# Reviewing an antibody Fv against a KTSC domain-containing protein

The binder covered a surface of the KTSC domain-containing protein made of several strands and their adjoining loops, where charged side chains lay alongside aromatic and aliphatic ones. The structures described here were computed, and so were the outcomes: no affinity was measured.

The target sequence, possibly one domain of a larger protein, was: MAKRVKALELRSTDRDNFFNLYVSGSWKGLVETSKVGRKTNFRIHGAKRNFEDFTGTKKDFEAFAKERFSK

The starting Fv, with its heavy (HC) and light (LC) variable domains, was: VH: EVQLVESGGGLVQPGGSLRLSCAASGFIFTKGPMHWVRQAPGKGLEWVAYIDAGTGDTYYADSVKGRFTISADTSKNTAYLQMNSLRAEDTAVYYCAREVAEVERYDIRLEYWGQGTLVTVSS VL: DIQMTQSPSSLSASVGDRVTITCRASQSISNFLAWYQQKPGKAPKLLIYSASNLQSGVPSRFSGSRSGTDFTLTISSLQPEDFATYYCQQLYSNPFTFGQGTKVEIK

This is the structural model for those sequences.
Amino acid sequence: MAKRVKALELRSTDRDNFFNLYVSGSWKGLVETSKVGRKTNFRIHGAKRNFEDFTGTKKDFEAFAKERFSK
Amino acid sequence: EVQLVESGGGLVQPGGSLRLSCAASGFIFTKGPMHWVRQAPGKGLEWVAYIDAGTGDTYYADSVKGRFTISADTSKNTAYLQMNSLRAEDTAVYYCAREVAEVERYDIRLEYWGQGTLVTVSS
Amino acid sequence: DIQMTQSPSSLSASVGDRVTITCRASQSISNFLAWYQQKPGKAPKLLIYSASNLQSGVPSRFSGSRSGTDFTLTISSLQPEDFATYYCQQLYSNPFTFGQGTKVEIK
């Protein structure tokens, strides 16, 4: 039977605005959220203090992240 | 001090149902997932399910999907495992475990475990 | 699913021996590997997280390492209280699978 895996999860951590990002069931990074006006900035933290920013709605971020990490 | 206490185990016939509880204290319930892990007599550990009370997200092992439902009541700091259509192979000690994910450490671990509750499925 | 293959399934050793247990992941799991100790009738106890980080309160004779998808738990000088079953678990990809366990017995 095919598994039903949530396409994207932002899993809770010990801090309210930090999440472990899982895409198609696998860990992809640590995401930090902050407000930018009425939008949210999603900062994906990488190794060696590198990061990638996305500003928009949560829905737009989810679409972005699915495409970004689909490989 | 963190404490996890499972309850609700017992003897049940095949096809029956049982609800397990995991009462938690000593941490903020919505700041990390709760897991269920089981161990059949004389066998290894098998991951069963988790719930993230902060987001509402759940995930289930294939062996229990469609039969078991994990839920949480944040007002009681309690996770539940509703087990339906029980089979003999579901016989195990069921542990709840608390996931700790520390941002500063970039880690994810099952740090705290309850003592377990025994479920026996037998005709 | 990511399969976690432990070896050996069991071993016999004497107090003072150096013991090595291996866990191989069927694909990359980064450093998202934990080691647990379990004694009969007790819940598992976390020993190592993130492949090599020692959990607070765990004796320094325990250590963990990674080479690619191969992970190793080492007990540098086995003590009487270390006779137990050891499990690895990956936390990289759902479902968060365990290895089948390694029982460490007194020789």

Numbering runs sequentially along each chain and follows no antibody scheme. Binder residues carry HC or LC, and all others belong to the target. A script chose the changes, making each variant from the best design so far, called the incumbent.

## 1. HC Lys31→Arg and HC Glu102→Asp

Together, HC Lys31→Arg in CDR-H1 and HC Glu102→Asp in CDR-H3 were predicted to improve binding, and the variant became the incumbent. Arginine, like lysine, rested against Asp14 and formed a salt bridge with Asp16. The shorter acid at HC 102 remained near the like-charged Asp14. Elsewhere, HC Tyr50 gained packing against Glu9, and HC Tyr106 against Trp27 and Arg49. The loops may have settled more snugly, but neither change could be credited alone.

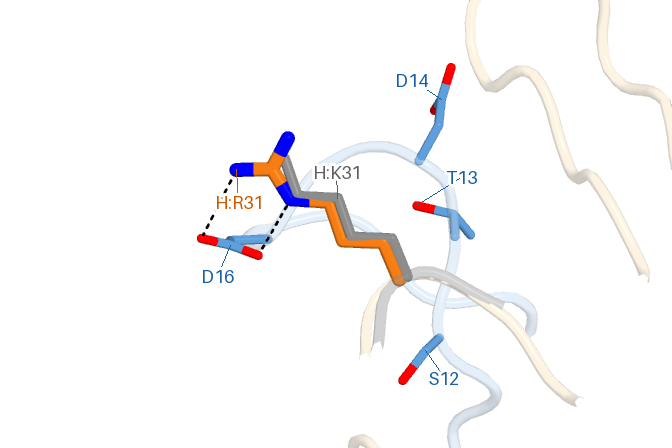
HC Lys31→Arg is shown with Ser12, Thr13, Asp14 and Asp16, with the old side chain in gray, the new one in orange and target residues in blue. Each close-up shows one of several predicted models, with close polar atoms joined by dashes; the discussion ignores those that don't recur across predictions.

## 2. HC Arg105→Tyr

HC Arg105→Tyr, in CDR-H3, was computed to be unfavorable and was dropped. The arginine had only grazed Arg49, and tyrosine found no lasting partner. Neighboring HC Tyr106 lost its packing on Arg49, suggesting an indirect effect through the shape of the loop.

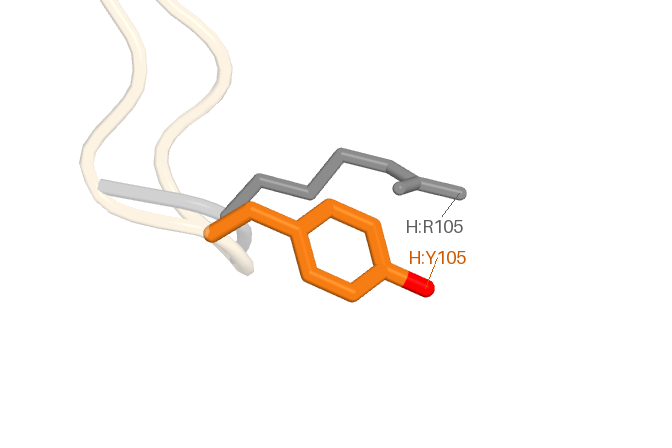
HC Arg105→Tyr is shown, with no target residue near enough to be drawn.

## 3. HC Thr30→Asp and HC Asp52→His

Combining HC Thr30→Asp in CDR-H1 with HC Asp52→His in CDR-H2 was predicted to destabilize the complex greatly, so the incumbent stood. HC Asp52 had packed against Ser12 and hydrogen-bonded to both its side chain and its backbone. Histidine kept only the side-chain bond. HC Asp30 lost threonine's faint contact with Ser12, and HC Arg31 no longer packed on Asp14, although the backbones of HC Arg31 and HC Glu104 gained bonds to Ser12 and Arg49, respectively. A compact carboxylate plausibly suited Ser12 better than a ring, but the changes were not tested separately.

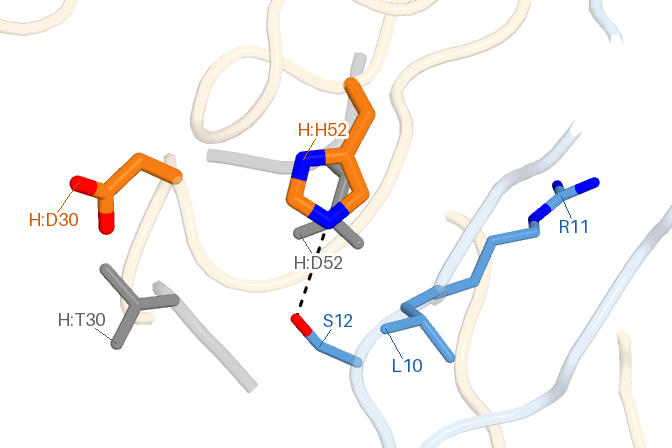
HC Asp52→His and HC Thr30→Asp appear with Leu10, Arg11 and Ser12.

## 4. LC Phe32→Tyr

LC Phe32→Tyr, in CDR-L1, was predicted to impair binding and was not kept. Both rings packed against Trp27, and the added hydroxyl formed no hydrogen bond to the target. The HC Glu104 backbone gained a bond to Arg49. These contacts did not explain the loss.

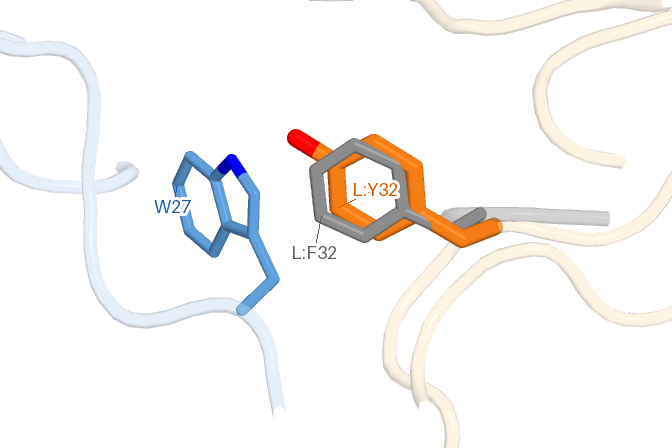
LC Phe32→Tyr is drawn beside Trp27.

## 5. HC Pro33→His and LC Tyr92→Val

HC Pro33→His in CDR-H1, paired with LC Tyr92→Val in CDR-L3, left predicted binding about the same, and the incumbent stayed. The pose, however, was different. Proline had brushed Arg11 and Ser12, whereas histidine hydrogen-bonded to Arg49. LC Tyr92 had packed on Trp27 and bonded to its backbone, whereas valine lay against Phe51. The tie therefore said little about whether the original pose would tolerate either change.

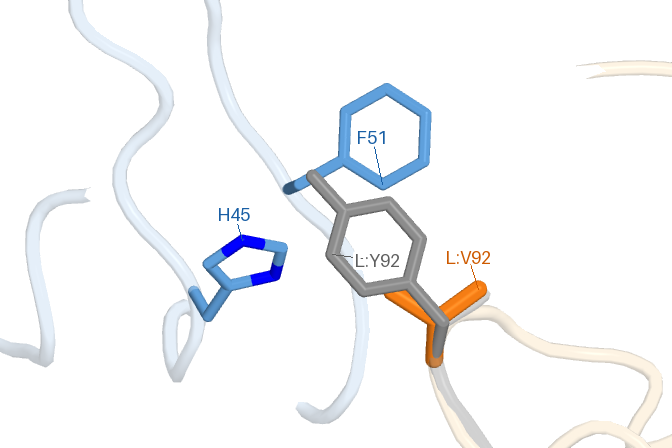
LC Tyr92→Val is shown with His45 and Phe51, with the old binder laid onto the new pose.

## 6. LC Phe96→His

LC Phe96→His, in CDR-L3, was predicted to stabilize the complex and was carried forward. Phenylalanine had packed against Arg11 and Tyr22. Histidine hydrogen-bonded to Arg11, and later models also showed it against Tyr22. A neutral imidazole can accept a hydrogen bond from arginine while remaining flat and aromatic, which probably explained the gain.

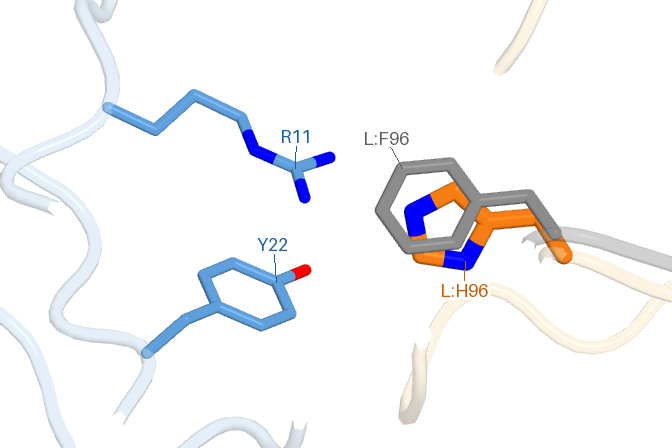
LC Phe96→His appears with Arg11 and Tyr22.

## 7. HC Tyr50→Gln

The CDR-H2 change HC Tyr50→Gln was computed to be unfavorable and was set aside. Tyrosine had both packed against and hydrogen-bonded to Glu9 and Arg11, while glutamine scarcely reached Arg11. HC Tyr59 took up packing and a hydrogen bond with Glu9, and the HC Val103 backbone bonded to Asp14, without making up the difference. Polarity alone seemed insufficient without the ring's reach and surface.

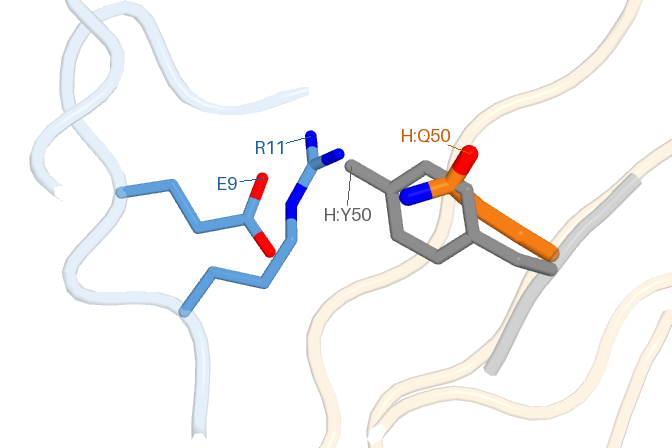
HC Tyr50→Gln is shown with Glu9 and Arg11.

## 8. HC Tyr59→Phe

With HC Tyr59→Phe, also in CDR-H2, predicted binding was essentially unchanged, and the incumbent was retained. Tyrosine had rested on Val5, while phenylalanine made only glancing contact with Lys6. Neither the hydroxyl nor the Val5 contact appeared to contribute much.

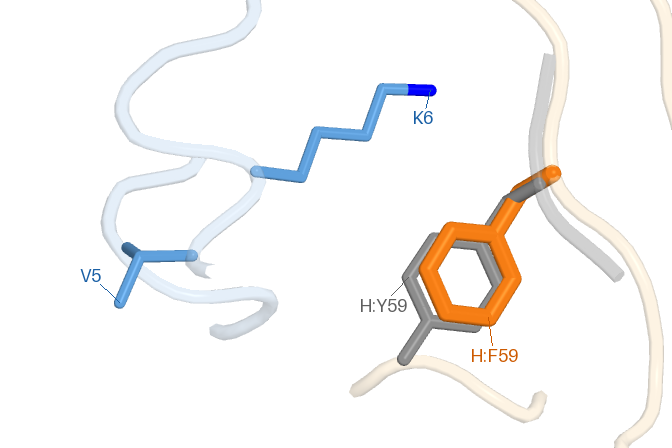
HC Tyr59→Phe is drawn with Val5 and Lys6.

## 9. HC Arg31→Leu and HC Asp52→Asn

HC Arg31→Leu with HC Asp52→Asn was predicted to impair binding severely and was discarded. The variant could not be placed reliably on the target, so its contacts were unknown. Leucine could not reproduce the salt bridge to Asp16, and asparagine removed the charge from the group that had bonded to Ser12. Either or both could have been responsible.

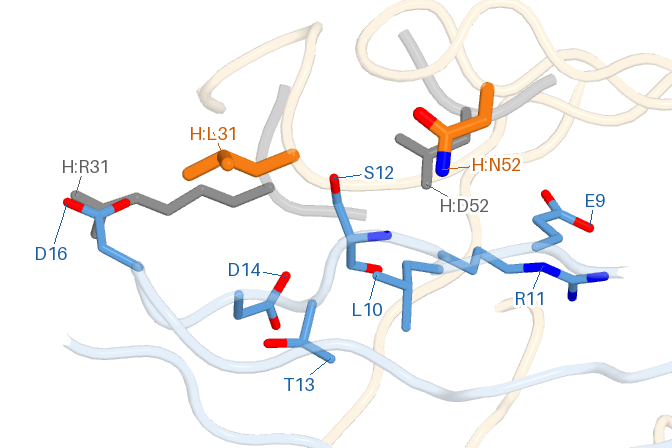
HC Arg31→Leu and HC Asp52→Asn appear with target residues including Glu9, Ser12, Asp14 and Asp16.

## 10. HC Arg31→Phe

On its own, HC Arg31→Phe was computed to be highly unfavorable, and arginine stayed. The ring packed along Asp14, Arg15 and Asp16, but the salt bridge to Asp16 was gone. Broader packing apparently could not replace a positive charge beside this acidic loop, a reading consistent with the lysine and leucine designs.

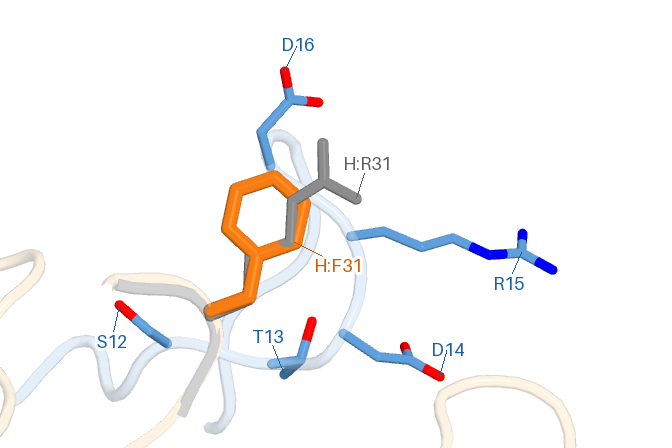
HC Arg31→Phe is shown beside the target loop from Ser12 to Asp16.

## 11. HC Tyr50→Lys and LC Ser93→Asp

A large predicted destabilization followed HC Tyr50→Lys together with LC Ser93→Asp in CDR-L3, and neither was kept. No trustworthy pose emerged. In the incumbent, HC Tyr50 had engaged Glu9 and Arg11, and LC Ser93 had hydrogen-bonded to Ser26. Lysine might have paired with Glu9, but it lacked the ring and could have repelled Arg11. The aspartate's share of the loss was unresolved.

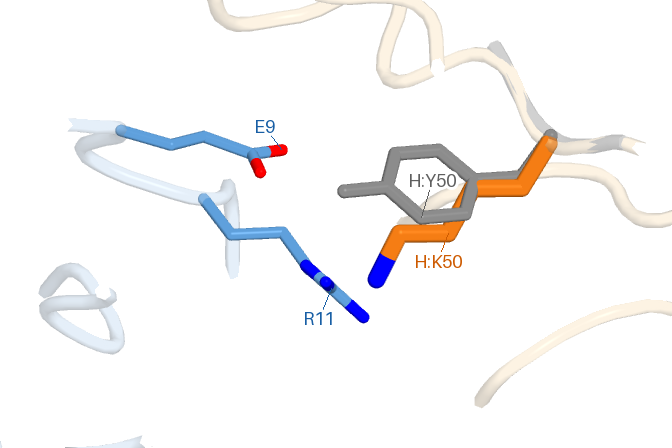
HC Tyr50→Lys appears with Glu9 and Arg11, with the variant laid onto the earlier design's pose.

## 12. LC Ser93→Ala

LC Ser93→Ala was computed to be roughly neutral, leaving the incumbent in place. Alanine exchanged the hydrogen bond to Ser26 for simple packing against it. The salt bridge between HC Asp57 and Lys6 also disappeared, which suggested that neither polar contact was essential.

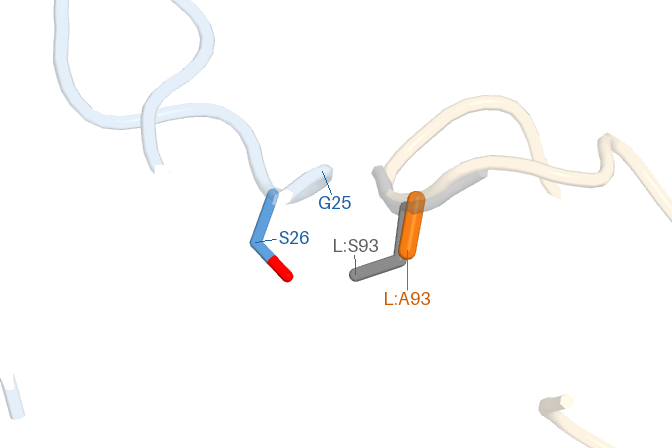
LC Ser93→Ala is drawn with Gly25 and Ser26.

## 13. HC Asp57→Tyr and HC Tyr106→Leu

HC Asp57→Tyr in CDR-H2 and HC Tyr106→Leu in CDR-H3 were jointly predicted to improve binding, making this variant the incumbent. The aspartate had formed a salt bridge with Lys6 but also sat near the like-charged Glu9. Tyrosine gave up the bridge and packed on Glu9 without that repulsion. HC Leu106 kept the packing on Leu30, Ala47 and Arg49, while losing contact with Trp27 and Gly46, including a hydrogen bond to the Gly46 backbone. Relief of repulsion or a better nonpolar fit could have outweighed these losses, but their contributions could not be separated.

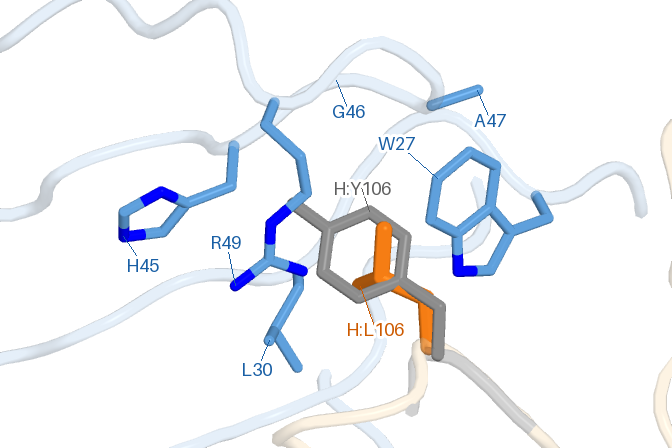
HC Tyr106→Leu is shown with target residues including Trp27, Leu30, Gly46, Ala47 and Arg49.

## 14. HC Gly32→Arg and LC His96→Gln

Pairing HC Gly32→Arg in CDR-H1 with LC His96→Gln was predicted to destabilize the complex substantially, and the pair was dropped. Glycine had lain lightly against Ser12 and Thr13, whereas arginine packed on Thr13 and Asp14, and the pose shifted. Glutamine lost histidine's bond to Arg11 and its packing on Tyr22. HC Tyr50 also lost its bond to Arg11, HC Leu106 left Ala47, and HC Ile108 left Asn20. Crowding at HC 32, a weaker hold on Arg11, or both may have displaced the binder.

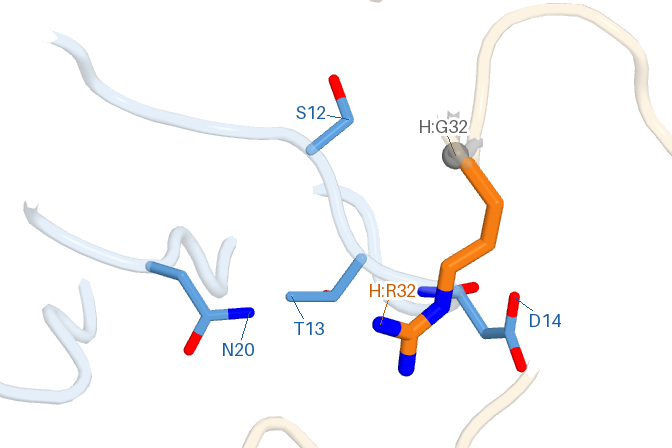
HC Gly32→Arg appears with Ser12, Thr13, Asp14 and Asn20.

## 15. HC Pro33→Arg and HC Tyr50→Phe

HC Pro33→Arg with HC Tyr50→Phe was computed to be strongly unfavorable, and the incumbent remained. The binder's placement was too uncertain to assign contacts. Proline had packed on Arg11, so arginine there risked crowding and charge repulsion. Phenylalanine lacked the hydroxyl that had bonded to Glu9 and Arg11. Both changes plausibly disturbed the same site, though neither was isolated.

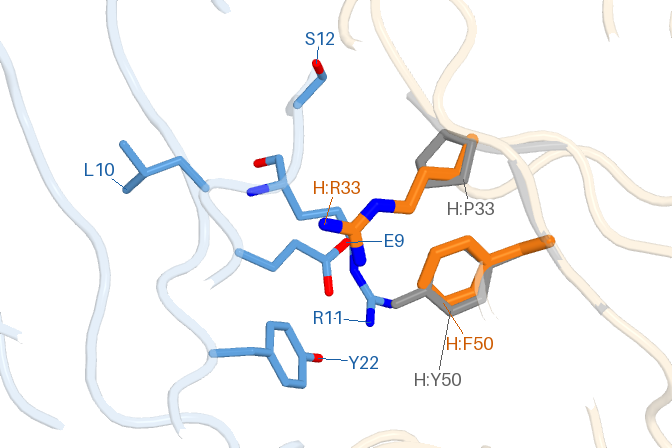
HC Tyr50→Phe and HC Pro33→Arg are shown with target residues including Glu9, Arg11 and Tyr22, with the variant laid onto the earlier design's pose.

## What the predictions favored

The best design was variant 13, which carried HC Lys31→Arg, HC Asp57→Tyr, HC Glu102→Asp, HC Tyr106→Leu and LC Phe96→His. It was predicted to bind far better than the starting Fv, and its interface was modelled with confidence.

Its sequence was: VH: EVQLVESGGGLVQPGGSLRLSCAASGFIFTRGPMHWVRQAPGKGLEWVAYIDAGTGYTYYADSVKGRFTISADTSKNTAYLQMNSLRAEDTAVYYCAREVADVERLDIRLEYWGQGTLVTVSS VL: DIQMTQSPSSLSASVGDRVTITCRASQSISNFLAWYQQKPGKAPKLLIYSASNLQSGVPSRFSGSRSGTDFTLTISSLQPEDFATYYCQQLYSNPHTFGQGTKVEIK

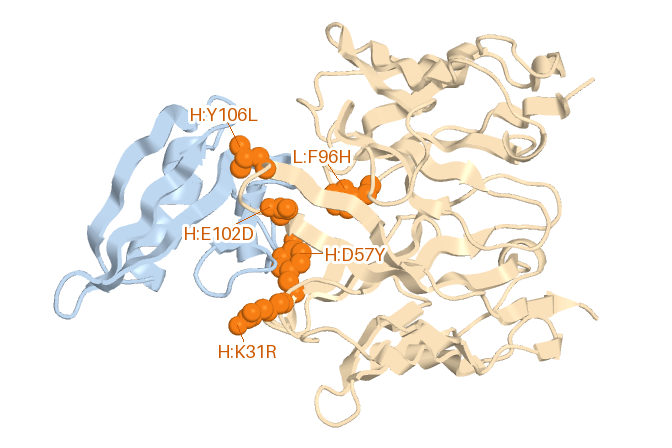
The whole final complex is shown with the target in pale blue, the binder in pale orange and side chains that differ from the start as orange spheres.

The predictions favored surrounding Arg11 with complementary partners: a salt bridge from HC Glu99, packing from HC Pro33, and hydrogen-bonding rings at HC Tyr50 and LC His96. At the adjoining loop, they favored a positive charge at HC 31 for Asp16. They also supported keeping HC Asp52 against Ser12 and glycine at HC 32, although that evidence came from paired changes.

Nonpolar and aromatic side chains covered much of the remaining surface. HC Val103 met Phe18 and Leu30, HC Leu106 met Leu30, Ala47 and Arg49, and HC Ile108 met Asn20 and Tyr22. LC Phe32 and LC Tyr92 lay against Trp27, while the CDR-L3 backbone bonded to Tyr22, Gly25 and Trp27. Several of these contacts were never varied. HC 59 and LC 93 each tolerated losing a hydroxyl, and the best design did without the salt bridge to Lys6.

The predictions argued against tyrosine at LC 32 or HC 105 and, more tentatively, against added positive charge near Arg11. The clearest things to avoid were replacing HC Tyr50 and trading the charge at HC 31 for hydrophobic bulk.